A Minibinder for a DUF1273 Protein: One Site, One Substitution Set at a Time

How does a small helical protein hold a surface that is mostly greasy but edged with charge and hydroxyl groups? The target is a DUF1273 domain-containing protein from Rikenellaceae. Its site mixes prolines, valines and leucines with two tyrosines, an arginine and a glutamate. A binder has to cover the apolar part with well-fitting side chains and still give the polar groups suitable partners. Structures and outcomes here are all computed; none has been measured in a laboratory.

Target sequence: MRTGVLYGGEAETFGFGRTECAAFTGYRPAKFLAAFPQGDARQRVGELLRPVVAGLYDLGVRLFLSGMAEGFDLWAAAEVLALRDRGRCPDAAVAAVIPFRGQERGYAPASLDEYRFICARAVAVRVLSDRYYPECFYRRNDFLVDNASVVVGYYDGQRGGTAYTFRRAYSRGVPVVNICSGEPALFYP
Starting binder, 64 residues: MAEKLTDEQFKEHIEELREEISKIEDPEKREKAEKRLEELSKGEAGEFTEFGIKIAGFLILHFL

Predicted complex (target, then binder):
Amino acid sequence: MRTGVLYGGEAETFGFGRTECAAFTGYRPAKFLAAFPQGDARQRVGELLRPVVAGLYDLGVRLFLSGMAEGFDLWAAAEVLALRDRGRCPDAAVAAVIPFRGQERGYAPASLDEYRFICARAVAVRVLSDRYYPECFYRRNDFLVDNASVVVGYYDGQRGGTAYTFRRAYSRGVPVVNICSGEPALFYP
Amino acid sequence: MAEKLTDEQFKEHIEELREEISKIEDPEKREKAEKRLEELSKGEAGEFTEFGIKIAGFLILHFL
Repeated sequence: MRTGVLYGGEAETFGFGRTECAAFTGYRPAKFLAAFPQGDARQRVGELLRPVVAGLYDLGVRLFLSGMAEGFDLWAAAEVLALRDRGRCPDAAVAAVIPFRGQERGYAPASLDEYRFICARAVAVRVLSDRYYPECFYRRNDFLVDNASVVVGYYDGQRGGTAYTFRRAYSRGVPVVNICSGEPALFYP
Repeated sequence: MAEKLTDEQFKEHIEELREEISKIEDPEKREKAEKRLEELSKGEAGEFTEFGIKIAGFLILHFL
């Protein structure tokens, strides 16, 4: 068909130019509780993401890279697929970038369902390692930034992988759209 | 990596955005967009690629 599952270092962007690629970075569910104590983070994040994804599509983005972590990564990939399926972004595609085989072990049932749904519909599923190792999440984040021309994220200053990914994007001259304030803002080095 | 804008290219993008903002009918939204454009215009051309300035324009126009 038009695209396949990537294994072992073949095409990183499946025929898309780098300027056609965006990457997602954001929190796992627990880190959203302070900002969204009513438990509505998925809905609120989705409302912010939808116009950003659509706008980036209108600017020429086609491939959206997700690290497939529980929380933001899954929600963002799902928004891309929803926009594609309803016809707003008909050529939009998702690539799942998985840090190690079995990443989804221990996800909540709804998250596991969403993970499987996204993987079944992604144009690529790139598994970076057959097994866990201490740096695997950082290497996944490196892959995301290195293959994108824009990073879309949710970052409010908390420590962790999202902070790392924002810093890498900054050091590499990759613009970052941060949606955490309710008004998405562009951050540039 | 990607080419940064020249001063002329940056100025051209700022003026293009100013034109688009002038078409906004709601005066409160137009003023909000104008303030955001003023902040963008204080930046250095070398801070932006062509794609980066287009993202900035999108955010100025669509989140009012």

In the starting model, binder F51, I55, F58 and L59 on helix 3, with F63 just after it, cover the apolar surface: target P51, V52, G55, L56, V61, V150 and V177, among others. On helix 2, binder K32 and R36 form salt bridges with target E183. In the loop between these helices, F48 packs on target Y188, and T49 hydrogen-bonds to Y188 through both its backbone and its side chain. Each mutant below is built on the best design so far and compared with it.

Is it true that E47L/F58L would leave binding to the target unaffected? Binder E47, in the loop, has only light contact with target Y188. F58, on helix 3, packs on target V52 and G55.
Prediction: No, binding would drop, by a plain margin, and the starting design stays the best. L58 reaches G55 and L56 but loses V52, while F48 and the backbone of T49 let go of Y188. Leucine is smaller than phenylalanine and has no ring, which may leave this surface less well covered.

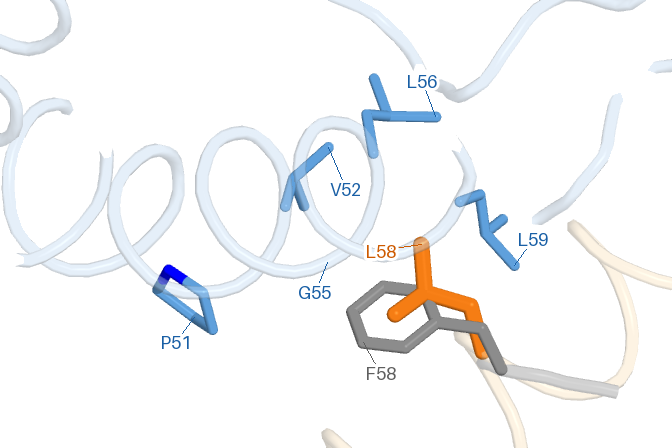
Close-up of F58L near target V52, G55 and L56, with the old side chain gray, the new one orange and the target's residues blue. Each close-up shows one of several predicted models, with close polar atoms joined by dashes; the description keeps to bonds found in a majority of the models.

Does the M1Y/K32N mutant lose affinity for the target? Binder M1, at the start of the chain, lightly touches target R18. K32, on helix 2, pairs with target E183.
Prediction: Yes, affinity is lost, and by a large margin; the substitutions are dropped. The model no longer places the binder reliably, so there are no new contacts to read. Asparagine carries no charge, so it cannot replace the lysine's salt bridge, a likely part of the problem.

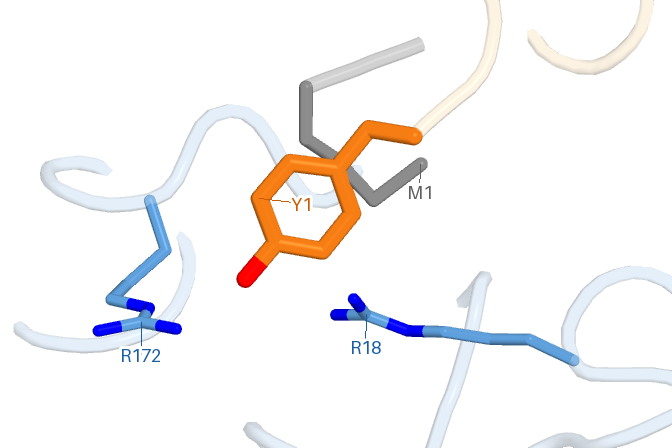
Close-up of M1Y, laid onto the earlier design's pose, near target R18 and R172.

If you have time, could you check for me whether R36T/F51Y/A56R/L59P gives the target a stronger partner than the best design so far? Binder R36 pairs with target E183. On helix 3, F51 packs on V61, S149 and V150, A56 lightly touches L186, and L59 packs on V177, A185 and L186.
Prediction: No, a much weaker one, and the best design is unchanged. The binding pose cannot be trusted. Proline tends to break helices, so L59P is a natural suspect, though the substitutions were never separated.

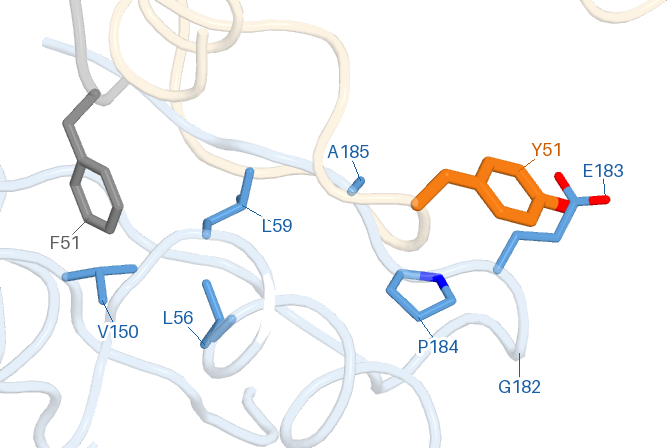
Close-up of F51Y, laid onto the earlier design's pose, near target L59, V150 and P184.

Briefly: K32N/R36K/L59F and binding? Both helix 2 residues pair with target E183, and L59 on helix 3 packs on V177, A185 and L186.
Prediction: Impairs it, severely; nothing is carried forward. The modelled placement is again unreliable. Loss of the charge at position 32 may contribute, as may the larger ring at 59, but the blame cannot be divided.

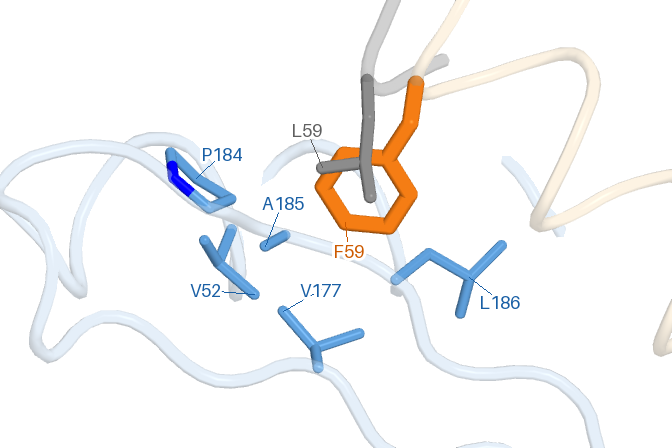
Close-up of L59F near target V177, A185 and L186.

Label the R36K/E47D mutant as gain, loss, or neutral with respect to binding. Binder R36 forms a salt bridge with target E183, and E47 grazes Y188.
Prediction: Neutral. The best design so far keeps its original residues. K36 still pairs with E183, and D47 still grazes Y188. Both substitutions keep the charge, which probably explains the level result. It also makes R36K an unlikely main cause of the previous mutant's failure.

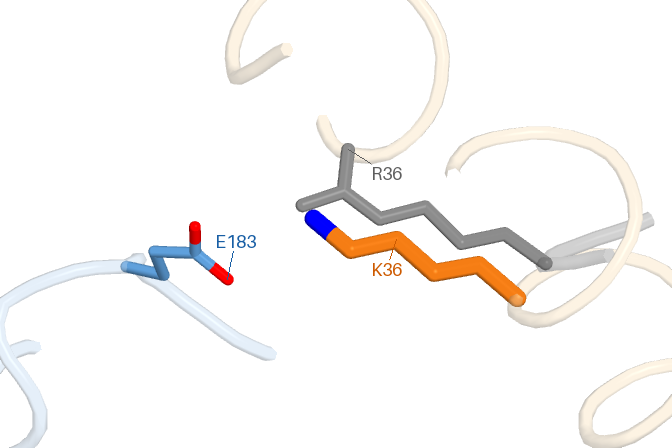
Close-up of R36K beside target E183.

What happens to binding of the target when the binder carries G43S/G52E/F63K? Binder G43, in the loop, has no steady contact. G52, early in helix 3, brushes target L186 and Y188. F63, near the end of the chain, packs on P51, V52 and P184.
Prediction: Binding probably deteriorates, and heavily, so the best design stands. No dependable pose remains. F63K would put a charged side chain against an apolar patch, a plausible contributor.

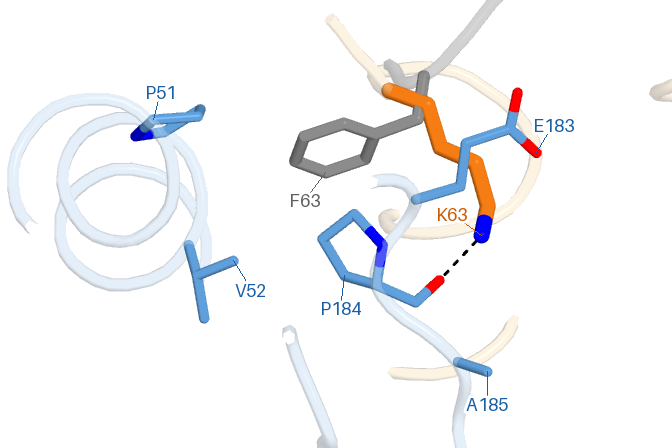
Close-up of F63K near target P51, V52 and P184.

Is it true that E47W/K54M/A56V would leave binding to the target unaffected? All three binder residues sit at the margin of the contact: E47 near target Y188, K54 near L59 and A56 near L186.
Prediction: No, binding would drop sharply, and the mutant is set aside. The model loses its grip on where the binder sits. Such slight starting contacts do not explain so large a fall.

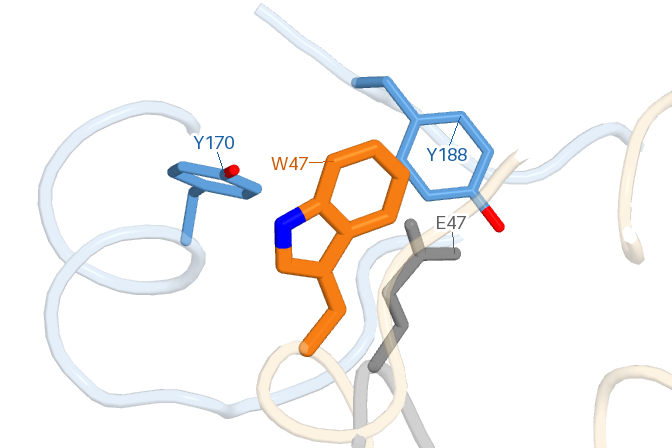
Close-up of E47W near target Y170 and Y188.

Does the K32R/F51M/K54S mutant lose affinity for the target? Binder K32 pairs with target E183, F51 packs on V61, S149 and V150, and K54 lies lightly against L59.
Prediction: Yes, affinity is lost, plainly though not drastically, and the best design is kept. R32 makes no steady contact despite its positive charge. M51 holds V61 but gives up S149 and V150, while S54 now packs on L59. Swapping a flat aromatic ring for a flexible chain at 51 may cost coverage.

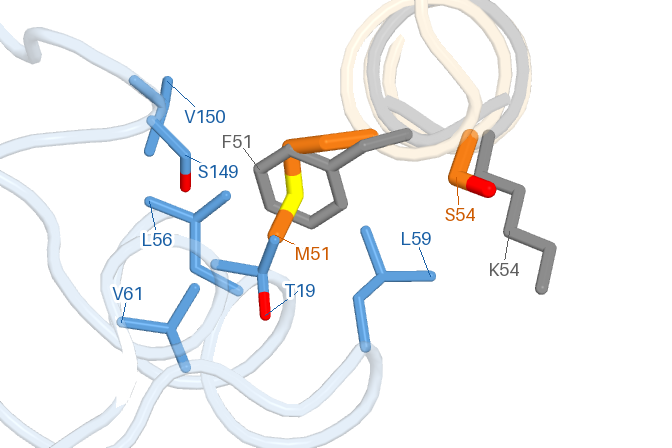
Close-up of F51M and K54S near target L59, V61, S149 and V150.

If you have time, could you check for me whether E47V/T49F/G52L/K54F gives the target a stronger partner than the best design so far? Binder T49 hydrogen-bonds to target Y188 through backbone and side chain. E47 and G52 touch Y188 lightly, G52 also meets L186, and K54 brushes L59.
Prediction: No, a far weaker one, and none of the four is kept. No pose can be relied on. A phenylalanine side chain cannot hydrogen-bond as threonine's does, which may be one reason among several.

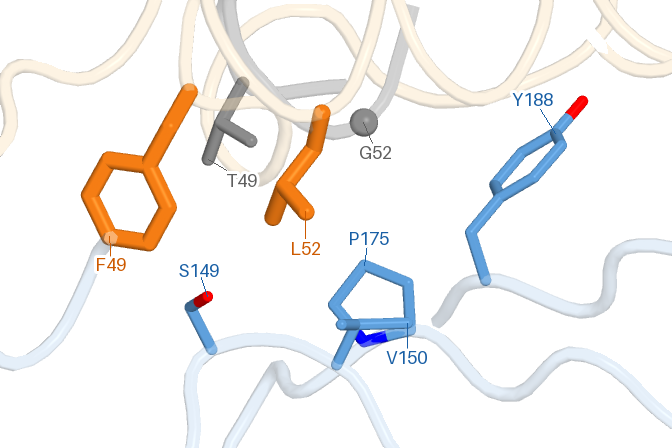
Close-up of G52L and T49F near target S149, V150, P175 and Y188.

Briefly: G43M/F51W/G52S and binding? Binder G43 has no steady contact, F51 packs on target V61, S149 and V150, and G52 only brushes L186 and Y188.
Prediction: Improves it, by a large margin, and all three substitutions are carried forward. W51 packs on L59, V61 and S149, and its side chain hydrogen-bonds to S149, including that residue's backbone. M43 packs on Y188 and S52 on P175. I55 also gains P175 and F58 gains L59, although T49's backbone bond to Y188 is lost. Tryptophan is a large aromatic that can also hydrogen-bond, which probably suits a spot that is both greasy and polar.

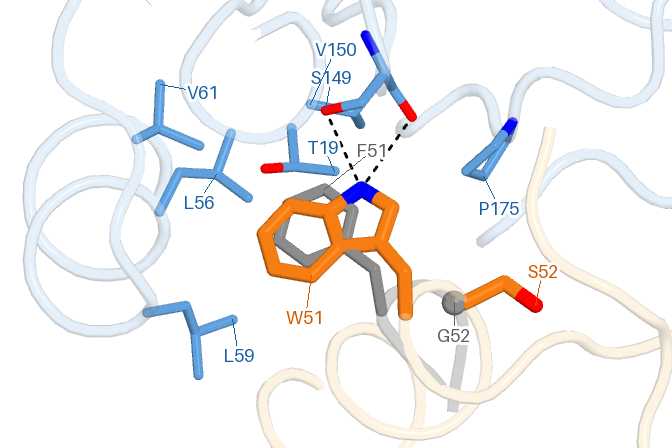
Close-up of F51W and G52S near target L59, V61, S149 and P175.

Label the F48Q/S52A/F58L/L59Y mutant as gain, loss, or neutral with respect to binding. Binder F48 packs on target Y188, S52 on P175, F58 on G55 and L59, and L59 on V177, P184, A185 and L186.
Prediction: Loss, and a large one; the tryptophan-bearing design remains the best. The binder's position is no longer certain. F48Q trades an aromatic ring for a polar amide beside a tyrosine, which may hurt, but four changes came together.

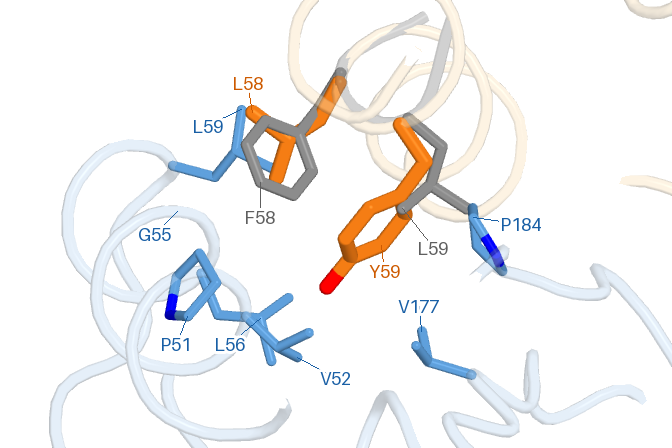
Close-up of L59Y and F58L near target G55, L59, V177 and P184.

What happens to binding of the target when the binder carries R36I/E47M/F48Y/F63L? Binder R36 pairs with target E183, E47 touches Y188 lightly, F48 packs on Y188, and F63 packs on P51, V52 and P184.
Prediction: Binding probably deteriorates, by a wide margin, and the best design is untouched. The binder shifts on the surface. I36 now packs on P184 and F187, M47 on P189, and Y48 only skims F187. L63 keeps V52 alone, M43 loses Y188 and L59 loses L186. Isoleucine has no charge to offer E183, which may help to unseat the binder.

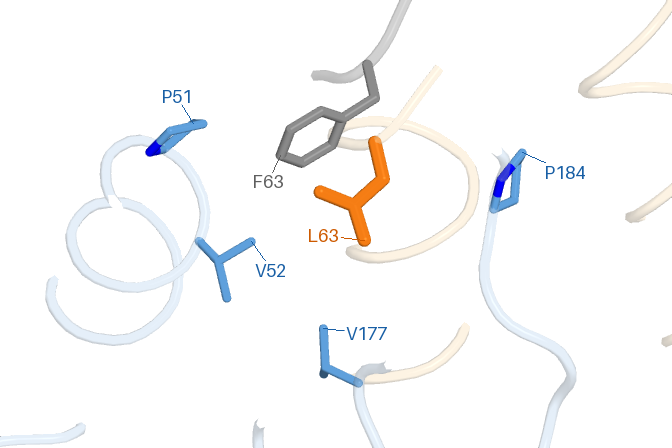
Close-up of F63L near target P51, V52 and P184.

Is it true that D7E/E44K/A56E/L59I would leave binding to the target unaffected? Binder D7, on helix 1, and E44, in the loop, have no steady contact. A56 lightly touches target L186, and L59 packs on V177, P184, A185 and L186.
Prediction: No, binding would rise, by a plain margin, and all four substitutions join the best design. E56 packs on L186 and hydrogen-bonds to Y188. I59 keeps only P184, W51 adds P175, and positions 7 and 44 stay clear of the target. The new bond at 56, which alanine's side chain could not make, is the likeliest help, though it was not tested alone.

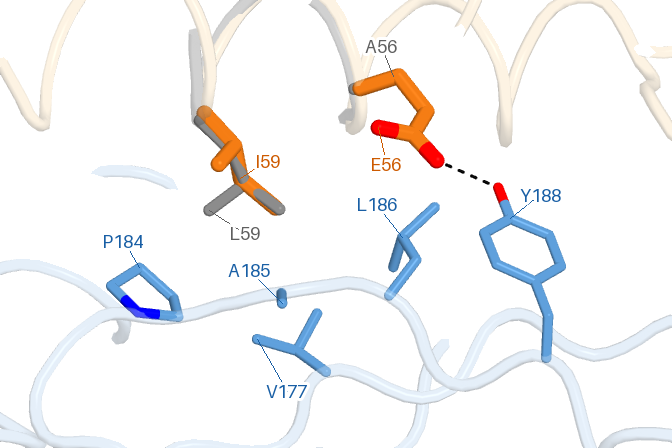
Close-up of L59I and A56E near target P184, L186 and Y188.

Does the E31A/S41A mutant lose affinity for the target? Both binder residues are on helix 2, and neither has steady contact with the target.
Prediction: No, it gains affinity, plainly, and both alanines are carried forward. Neither touches the target afterwards either, so the contacts do not explain the gain.

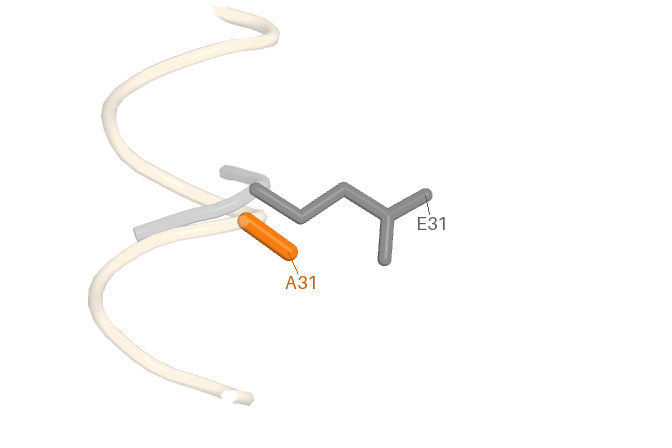
Close-up of E31A, with no target residue close enough to be drawn.

If you have time, could you check for me whether E47A/I55A/F63Y gives the target a stronger partner than the best design so far? Binder E47 now hydrogen-bonds to target Y170, I55 packs on V150, P175 and L186, and F63 packs on P51, V52 and P184.
Prediction: No, a much weaker one, and the substitutions are rejected. The model cannot settle on a pose. Alanine at 55 is too small to fill isoleucine's place, and alanine at 47 cannot hydrogen-bond through its side chain; either may matter.

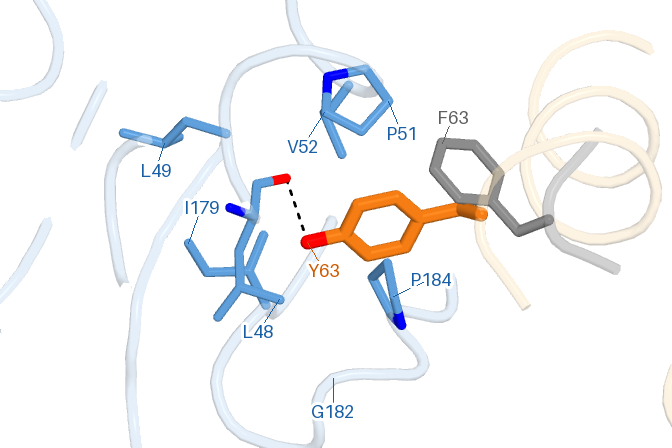
Close-up of F63Y near target P51, V52 and P184.

The best design overall is therefore the one with G43M/F51W/G52S, D7E/E44K/A56E/L59I and E31A/S41A together. It is predicted to bind far better than the starting design, with a confidently modelled interface.

Final binder: MAEKLTEEQFKEHIEELREEISKIEDPEKRAKAEKRLEELAKMKAGEFTEWSIKIEGFIILHFL

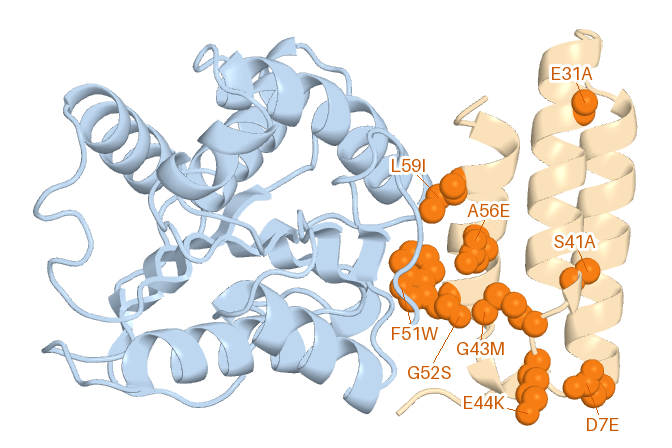
The whole final complex, target pale blue and binder pale orange, with the side chains that differ from the start as orange spheres.

What does this target want from a binder? The predictions favor a broad apolar face on helix 3, with polar groups placed at its edges. Position 51 is the clearest case: tryptophan appears in a large gain, while tyrosine and methionine appear only in losing mutants. Phenylalanine looks best kept at 58 and 63, since every replacement tried there came with a loss, as did F48Q and F48Y in the loop. Isoleucine at 55 seems worth keeping. Position 59 accepts isoleucine in a winning combination, whereas proline, phenylalanine and tyrosine all came with large losses.

Around the edge, the predictions favor positive charge at 32 and 36, facing target E183. Lysine can stand in for arginine at 36, but arginine did not keep the contact at 32. Glutamate at 56 can reach target Y188, and an acidic residue at 47 looks safer than an apolar one. Methionine at 43 and serine at 52 sit well beside W51.

What is best avoided is a charge against the proline and valine patch under F63, a proline within helix 3, and the loss of the charges facing E183. Most of these substitutions were tried in company, so the lessons for single positions remain tentative.